# A minibinder against Mycoplasmopsis pulmonis RecR

The most distinctive residue of this site is an isoleucine that sits in a loop of the target and offers its hydrophobic side chain to both helices of the binder. The target is recombination protein RecR from Mycoplasmopsis pulmonis, and the binder is a 63-residue minibinder. Every structure and effect described here comes from computer prediction, and none has been measured.

Target sequence: MKNQYIDNLILNLKKLPGVGTKQAEKISFFLLKQNENEVEQIINSIVDLKKNIKECQNCNFLQSNNICHFCMDKSRNKQLMIFETTSDALKFEKLGIYRGKYFIIKNLIENVKNANEPKWKDKLLHYASNFEEIIIALNPTIEGQITSNYIKVILEEVALKVTKLAQGLPINSQIDYIDPITLNLSFENRK

Starting design: GWSRRSLRVLLSYAESLREELARFRGRAEEYRRRGEFRPYYRYEEAARIIEERYREAKELLAQ

A model of the two together, with the target as the first chain:
């Protein structure tokens, strides 16, 4: 049955990562079977997420406070790990092997030739000065590798110790989807 | 033209790719000698991708 409301929902659901036409159809018909209160709870949770989650003023970690609990935790050591996303950092936190703090870059440098200074540069330089080692943990994509080397250059210009997670991570992978054993080894063998 | 920082970043990127390529080729060769073909092919494919990125970076440096 062609219907403008079903077609429009499918179109918008396909914007979600990992959701193709078949999945969008399944979700659409699932929602049609739920009562209106159940649908409203799903919608309200999405709206509440978008309204209440903000970036930590120090490190850009997505959470609900002005300053995240990692930045406030004085028991954490003087290592700073730089991730592309909060989700990647949370994956690494769950390993339980890292006792330092986090910094989230919001966007990658896509092209070395025309790279403008990223908006996060000054914030990173300021925050990183409080740490003894900066660990670059960006995804091993082209842009991630370019951005990693940009960060290495700017931090080494101010004499900060910079390391990168070991090169054993799967090419074009995302840290959020990498198994705990591989992540542990990449941290242990960081250079 | 290239700014000094952009050139430094490109050089750092190219060098990191060269180092990574050498490591992946070394690991692939180790697995090949041991007859462990699944990890051999995985590291060989990764090395091929890194080599392509390295060639592209060198081409930019030649400009």
């Amino acid at each position: 049955m062609k219907n403008q409301y079903i077609d429009n929902l499918i179109l918008n659901l396909k914007k979600l990562p990992g959701v193709g036409t078949k999945q969008a159809e399944k979700i659409s018909f699932f929602l049609l079977k739920q009562n209106e209160n159940e649908v409203e709870q799903i919608i309200n949770s999405i709206v509440d997420l978008k309204k209440n989650i903000k970036e930590c003023q120090n490190c850009n970690f997505l959470q609900s406070n002005n300053i995240c609990h990692f930045c406030m935790d004085k028991s954490r050591n003087k290592q700073l790990m730089i991730f592309e996303t909060t989700s990647d950092a949370l994956k690494f936190e769950k390993l339980g092997i890292y006792r330092g703090k986090y910094f989230i870059i919001k966007n990658l440098i896509e092209n070395v030739k025309n790279a403008n200074e990223p908006k996060w540069k000054d914030k990173l330089l300021h925050y990183a000065s409080n740490f003894e080692e900066i660990i670059i943990a960006l995804n091993p994509t082209i842009e991630g590798q370019i951005t990693s080397n940009y960060i290495k250059v700017i931090l080494e210009e101010v004499a900060l110790k910079v390391t990168k997670l070991a090169q054993g991570l799967p090419i074009n992978s995302q840290i959020d989807y990498i198994d705990p054993i591989t992540l542990n080894l990449s941290f242990e063998n960081r250079k | 033209g290239w700014s000094r920082r952009s050139l430094r970043v490109l050089l750092s990127y190219a060098e990191s790719l060269r180092e990574e390529l050498a490591r992946f080729r070394g690991r692939a060769e180790e697995y090949r000698r041991r007859g462990e073909f699944r990890p051999y092919y995985r590291y060989e494919e990764a090395a091929r991708i890194i080599e392509e990125r390295y060639r592209e970076a060198k081409e930019l440096l030649a400009q």

That isoleucine is Ile171. Beside its loop, a helical stretch of the target from Ile142 to Glu157 faces the binder's first helix, and another loop presents Val112 and Lys113 to the binder's N-terminal end. Below, residues numbered up to 63 are the binder's, and those above 100 are the target's. Each mutant is made from the best design so far and compared with it.

## The Ile171 loop and the middle of the site

The first mutant carries A46D. Ala46, in the binder's second helix, only grazes Ile171. The predicted verdict on A46D is improved binding. Asp46 rests against Ile171 and hydrogen-bonds to its backbone. Elsewhere, Gln63 gains a hydrogen bond to Lys113, and Phe24 loses touch with Gln167. Loops often leave backbone NH groups free, and a short carboxylate is a good partner for one, which probably explains the gain. This mutant becomes the best design so far.

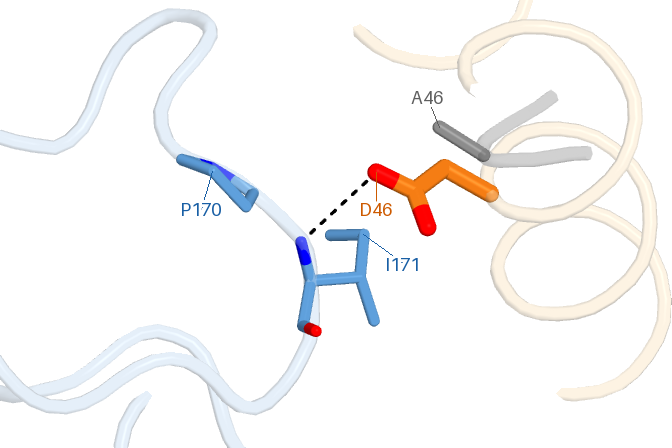
A46D beside Pro170 and Ile171, with the old side chain in gray, the new one in orange and target residues in blue. Each close-up shows one of several predicted models, with close polar atoms joined by dashes; only those that persist from model to model count as bonds in the text.

Y13L changes the middle of the first helix, where Tyr13 lies across Gln145, Ile146 and Asn149. In the model, this replacement greatly weakens binding to the target. The binder takes a different pose, with Leu13 touching Ile146 and Asn149 but not Gln145. Leucine is shorter and lacks both the flat ring and the hydroxyl, so it may cover too little of this partly polar surface. Tyr13 stays.

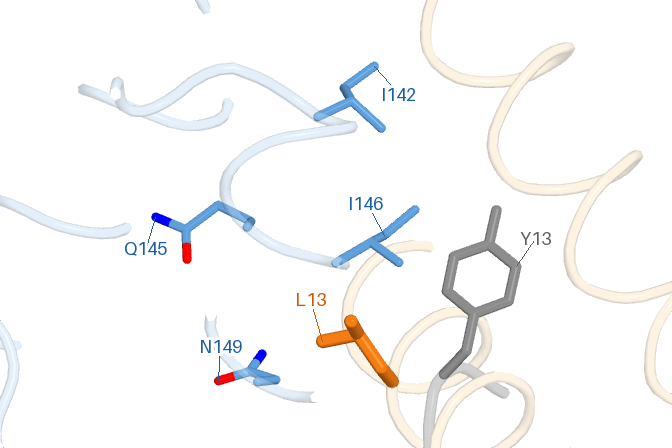
Y13L among the target's Ile142, Gln145, Ile146 and Asn149.

The next mutant combines R42I, D46H, I49V and L60A, all in the second helix. Asp46 and Ile49 both contact Ile171, while Arg42 just brushes Pro170 and Leu60 just brushes Lys113. Basically, the set pushes predicted binding far downward. No reliable pose emerges, so there are no new contacts to read. Losing the carboxylate and shortening a side chain beside Ile171 are both plausible causes, but they cannot be separated from the other changes. The set is dropped.

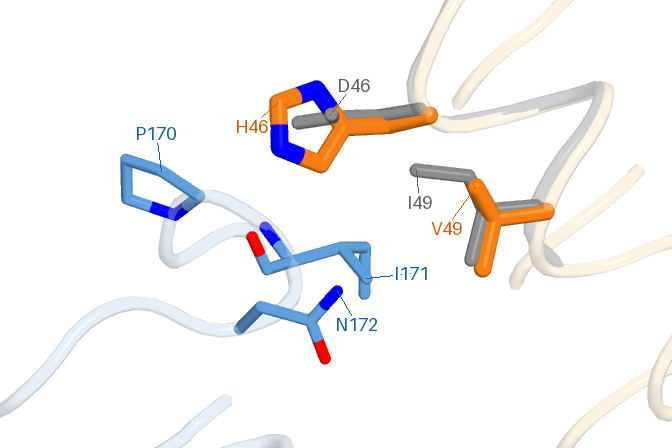
D46H and I49V near Pro170, Ile171 and Asn172, with the mutant laid onto the earlier design's pose.

D46G replaces only the aspartate that bonds to the Ile171 backbone. It seems from the prediction that this mutant binds much less strongly than the best design so far. Gly46 hardly reaches Ile171, and the hydrogen bond is gone. Glycine also tends to destabilize helices, which may add to the cost. Together with the alanine result, this suggests that the position benefits from a side chain able to engage the loop's backbone. Asp46 is kept.

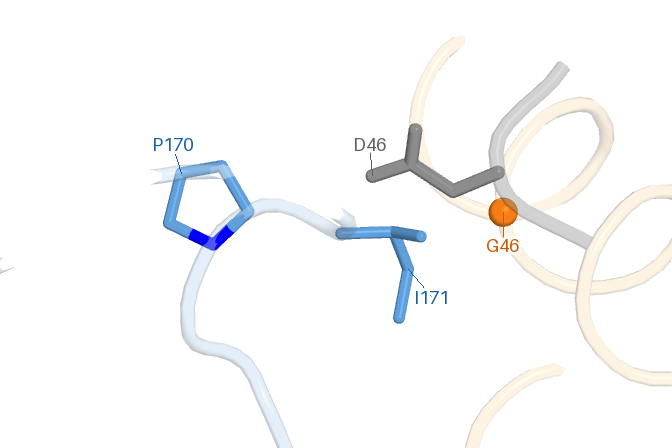
D46G next to Pro170 and Ile171.

## Along the first helix

W2R, L17T, E20Q and I49M arrive together. Trp2, in the N-terminal loop, leans on Val112 and Lys113. Leu17 is in marginal contact with Gln145, Glu20 hydrogen-bonds to that same glutamine, and Ile49 sits against Ile171. The computed verdict is sharply reduced binding. Gln20 and Met49 preserve their predecessors' contacts, whereas Arg2 and Thr17 make no lasting ones. Losing the aromatic ring at position 2 could matter, as could putting a polar, beta-branched residue in the helix, but neither is isolated. None of these replacements is retained.

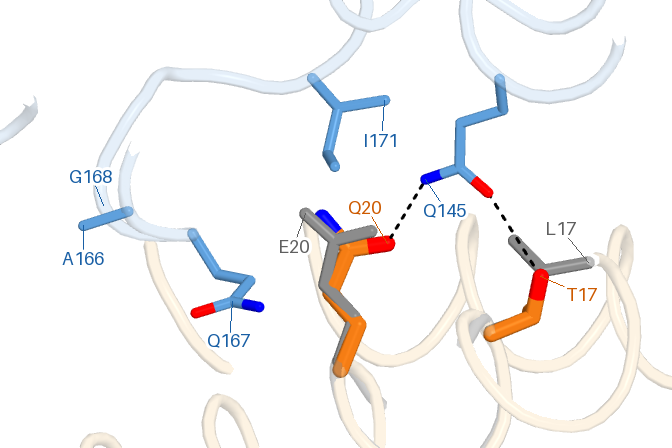
E20Q and L17T near Gln145, Gln167, Gly168 and Ile171.

Another mutant joins W2F and V9A to Y13L and D46G. Val9 nestles among Asn149, Tyr150 and Val153, while Trp2 covers the Val112 loop, Tyr13 the target helix and Asp46 the Ile171 backbone. The combination is predicted to weaken binding severely, and the model cannot place the binder with confidence. Y13L and D46G each carry a large penalty alone, so the result says little about Phe2 or Ala9. The mutant is set aside.

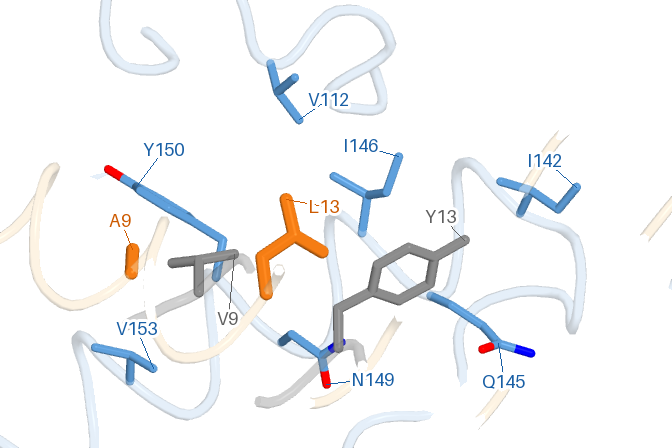
Y13L and V9A facing Ile146, Asn149, Tyr150 and Val153.

W2A, R5F, S12Q and R27Y span the N-terminal loop and first helix. Trp2 contacts Val112 and Lys113. Arg5 forms salt bridges with Glu117 and Glu157 and touches Ile154, but also lies near the positive charge of Lys121. Ser12 hydrogen-bonds to Asn149, and Arg27 skims Gly168. Together, these replacements push modelled binding steeply downward, again without a trustworthy pose. Several interactions are put at risk at once, so no single replacement can be blamed, and none is carried forward.

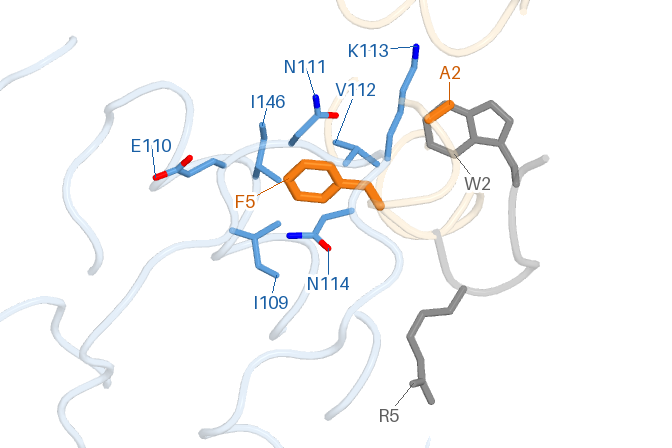
R5F and W2A near Ile109, Val112 and Lys113, with the mutant superposed on the earlier design's pose.

R27K is a conservative replacement of the arginine that only skims Gly168. This mutant appears to bind about as strongly as the best design so far, going by the prediction. Lys27 has no consistent contact with the target, and farther away Arg5 picks up some packing against Glu117. Exchanging one long, positive side chain for another at the rim probably changes little. Arg27 remains.

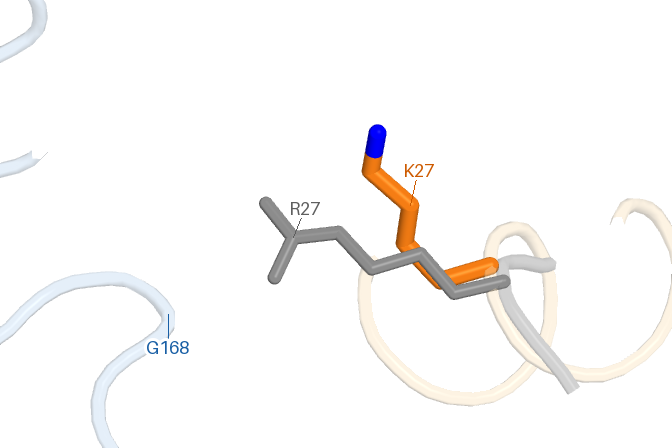
R27K beside the target's Gly168.

R5H, S16T, E20M and R23E run along the first helix. Arg5 bridges to Glu117 and Glu157, Ser16 and Glu20 hydrogen-bond to Asn149 and Gln145 respectively, and Arg23 lies against Gln167. The prediction for this mutant is greatly reduced binding. In a changed pose, His5 touches Glu117 and hydrogen-bonds to Lys121. Thr16 keeps the bond to Asn149 and meets Gln145 and Ile146, Met20 contacts Ile142 and Gln145 with no hydrogen bond, and Glu23 falls out of contact. The new contacts apparently do not make up for the original arrangement, though the responsible replacement is unknown. The mutant is discarded.

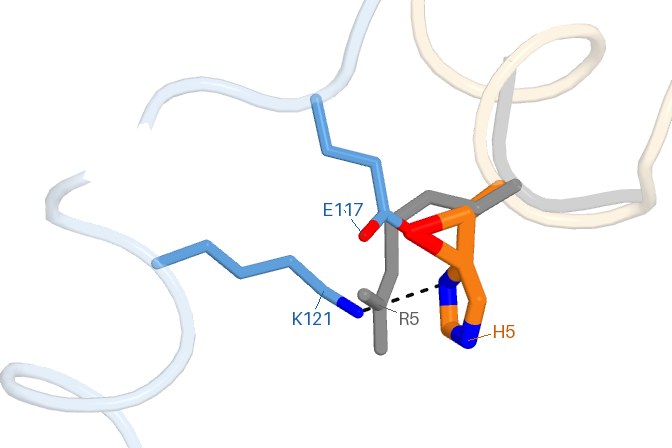
R5H near Glu117 and Lys121, with the old binder laid onto the new pose.

## The Val112 loop and the surface around Glu157

W2Y puts a smaller aromatic in place of the tryptophan that covers Val112 and Lys113. This replacement leaves predicted binding essentially as it is. Tyr2 lies along Lys113 but no longer meets Val112. A single ring seems to serve about as well as the indole at this edge of the interface. With no clear gain, Trp2 stays.

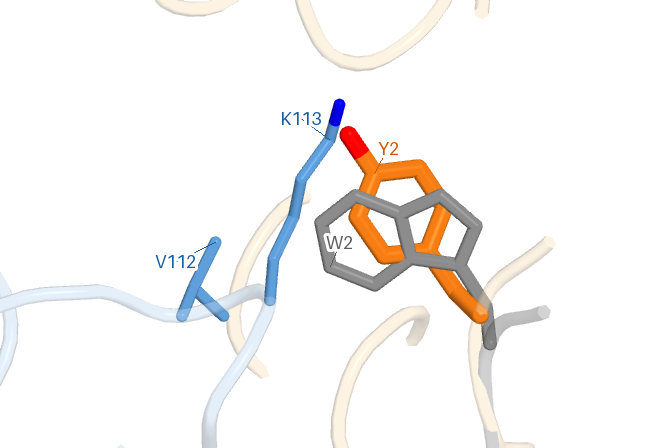
W2Y against Val112 and Lys113.

R8E reverses the charge of Arg8, which rests on Val153 and forms a salt bridge with Glu157. Basically, it sends computed binding a long way down. The mutant has no dependable pose, but the likely reason is simple: a carboxylate facing Glu157 turns attraction into repulsion. Arg8 is kept.

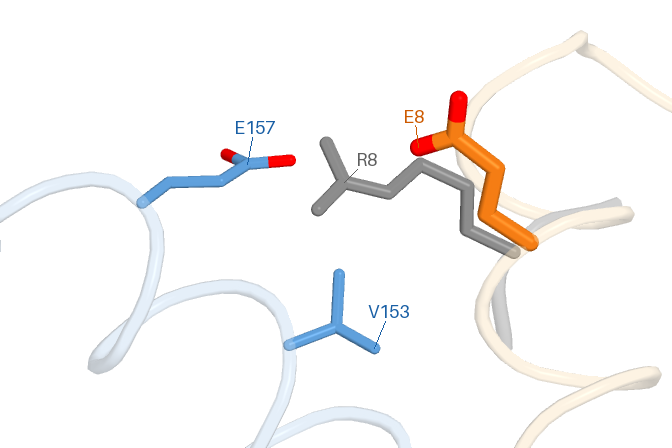
R8E near Val153 and Glu157, with the mutant placed in the earlier design's pose.

R5L removes the arginine that pairs with Glu117 and Glu157, touches Ile154 and sits close to Lys121. It seems that this mutant binds more strongly in the model than the best design so far. Leu5 gives up the salt bridges and settles against Tyr150. Salt bridges exposed to water are often worth little, so hydrophobic contact and relief from the repulsion with Lys121 may outweigh them. Phenylalanine and histidine appear here only alongside other replacements, which leaves their own effects unknown. The R5L mutant, with Asp46, is now the best design so far.

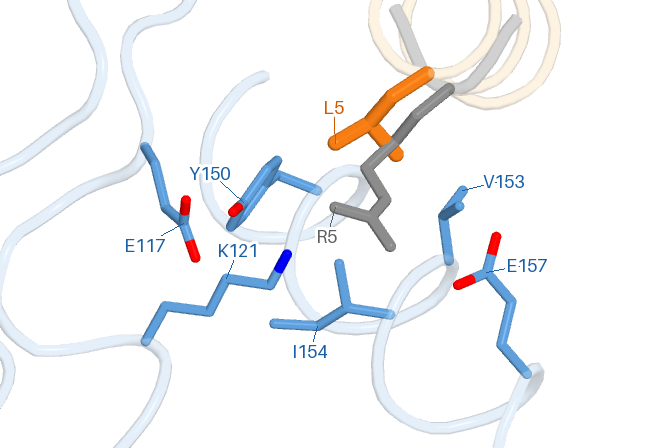
R5L amid Glu117, Lys121, Tyr150, Val153, Ile154 and Glu157.

W2Y returns on the Leu5 background, where Trp2 still contacts Val112 and Lys113. The predicted verdict is roughly unchanged binding. As before, Tyr2 touches only Lys113, which supports the idea that either ring will do. The replacement is not adopted.

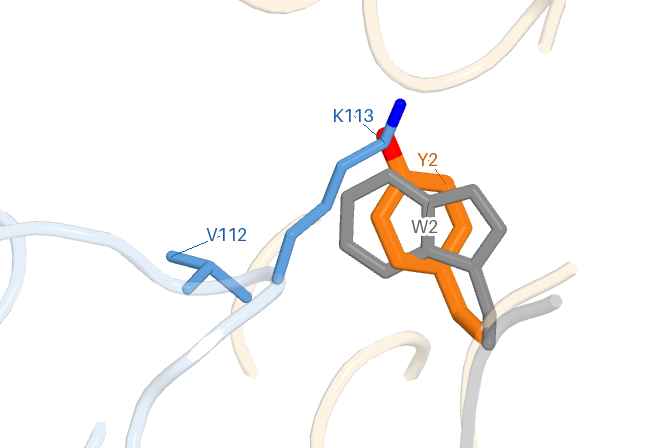
W2Y beside Val112 and Lys113.

## Across the binding face

One mutant combines R8E, L10M, S12Q and Y13F. Arg8 engages Val153 and Glu157, Leu10 touches Val112, Ser12 bonds to Asn149, and Tyr13 spans Gln145, Ile146 and Asn149. These replacements weaken modelled binding by a wide margin. The pose shifts, and Glu8 sits near the like charge of Glu157. Met10 still meets Val112, while Gln12 trades Asn149 for contact with Val153 and a hydrogen bond to Glu157. Phe13 leaves Gln145, keeps Ile146 and Asn149, and adds Val112 and Tyr150. R8E alone carries a large penalty and could account for the result, so the others cannot be judged. The set is dropped.

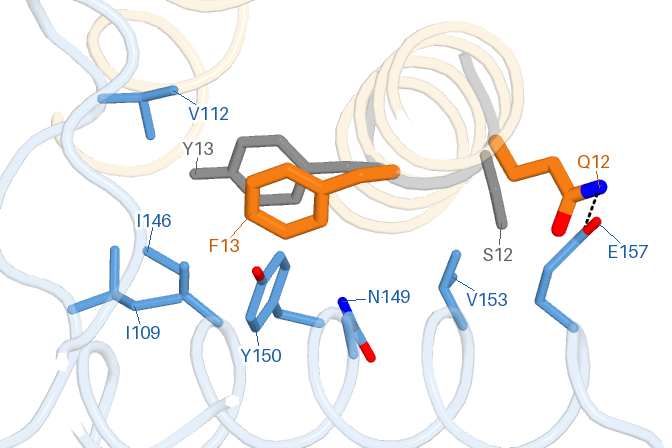
Y13F and S12Q near Ile146, Asn149, Tyr150, Val153 and Glu157, with the old binder laid onto the new pose.

W2Y, S6M, F24Y and Y40E make up the next mutant. Trp2 lies on Val112 and Lys113, Ser6 hydrogen-bonds to the Val112 backbone, Phe24 touches Gly168 and Ile171, and Tyr40 has no regular partner on the target. Taken together, they push predicted binding upward. Tyr2 reaches both Val112 and Lys113, and Met6 exchanges the serine's hydrogen bond for packing between Val112 and Tyr150. Tyr24 keeps the phenylalanine's contacts, adds Gln167, and hydrogen-bonds to the backbone of Gly168 and Leu169. Glu40 stays clear of the target. Elsewhere, Leu5 gains Ile154, Tyr43 comes against Gly168, and Val9 loses a contact with Val112. Met6 and Tyr24 are plausible contributors, given that W2Y alone makes little difference, but neither is tested separately. The whole set is carried forward.

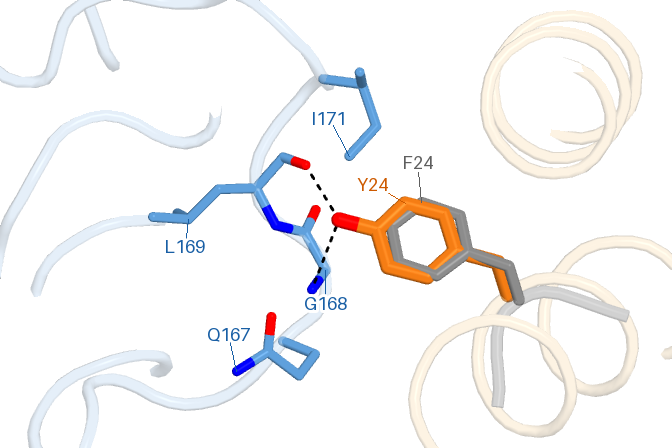
F24Y against Gln167, Gly168, Leu169 and Ile171.

## What the RecR site wants

The last mutant is the best design overall, differing from the start by W2Y, R5L, S6M, F24Y, Y40E and A46D. Its interface is modelled with confidence, and its predicted binding is far better than the starting design's.

Final design: GYSRLMLRVLLSYAESLREELARYRGRAEEYRRRGEFRPEYRYEEDARIIEERYREAKELLAQ

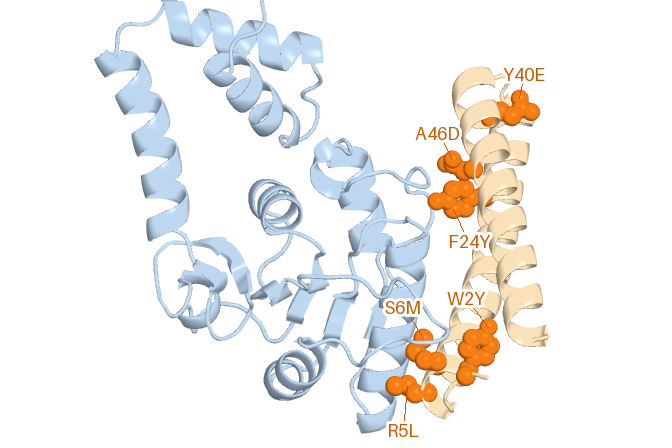
The whole final complex, with the target in pale blue, the binder in pale orange and the side chains that differ from the start as orange spheres.

At the Ile171 loop, the predictions favor hydrogen bonds to the target's backbone, set within hydrophobic contact. Asp46 is the best-supported example, and Tyr24 fits the same pattern. Ile49 and Ile50 cover Ile171 itself, while Arg53 bonds to Gln145, Asn172 and the Pro140 backbone, although none of these is tested alone.

Along the target helix, the predictions favor tyrosine over leucine at position 13, a positive side chain at position 8 opposite Glu157, and leucine over arginine at position 5 beside Tyr150 and Ile154. Val9 and Met6 extend that hydrophobic patch, and the polar Ser12, Ser16 and Glu20 pair with Asn149 and Gln145 in the final model. The edges look more tolerant, accepting tryptophan or tyrosine at position 2 and arginine or lysine at position 27.

The clearest things to avoid, according to the predictions, are glutamate at position 8, leucine at position 13 and glycine at position 46.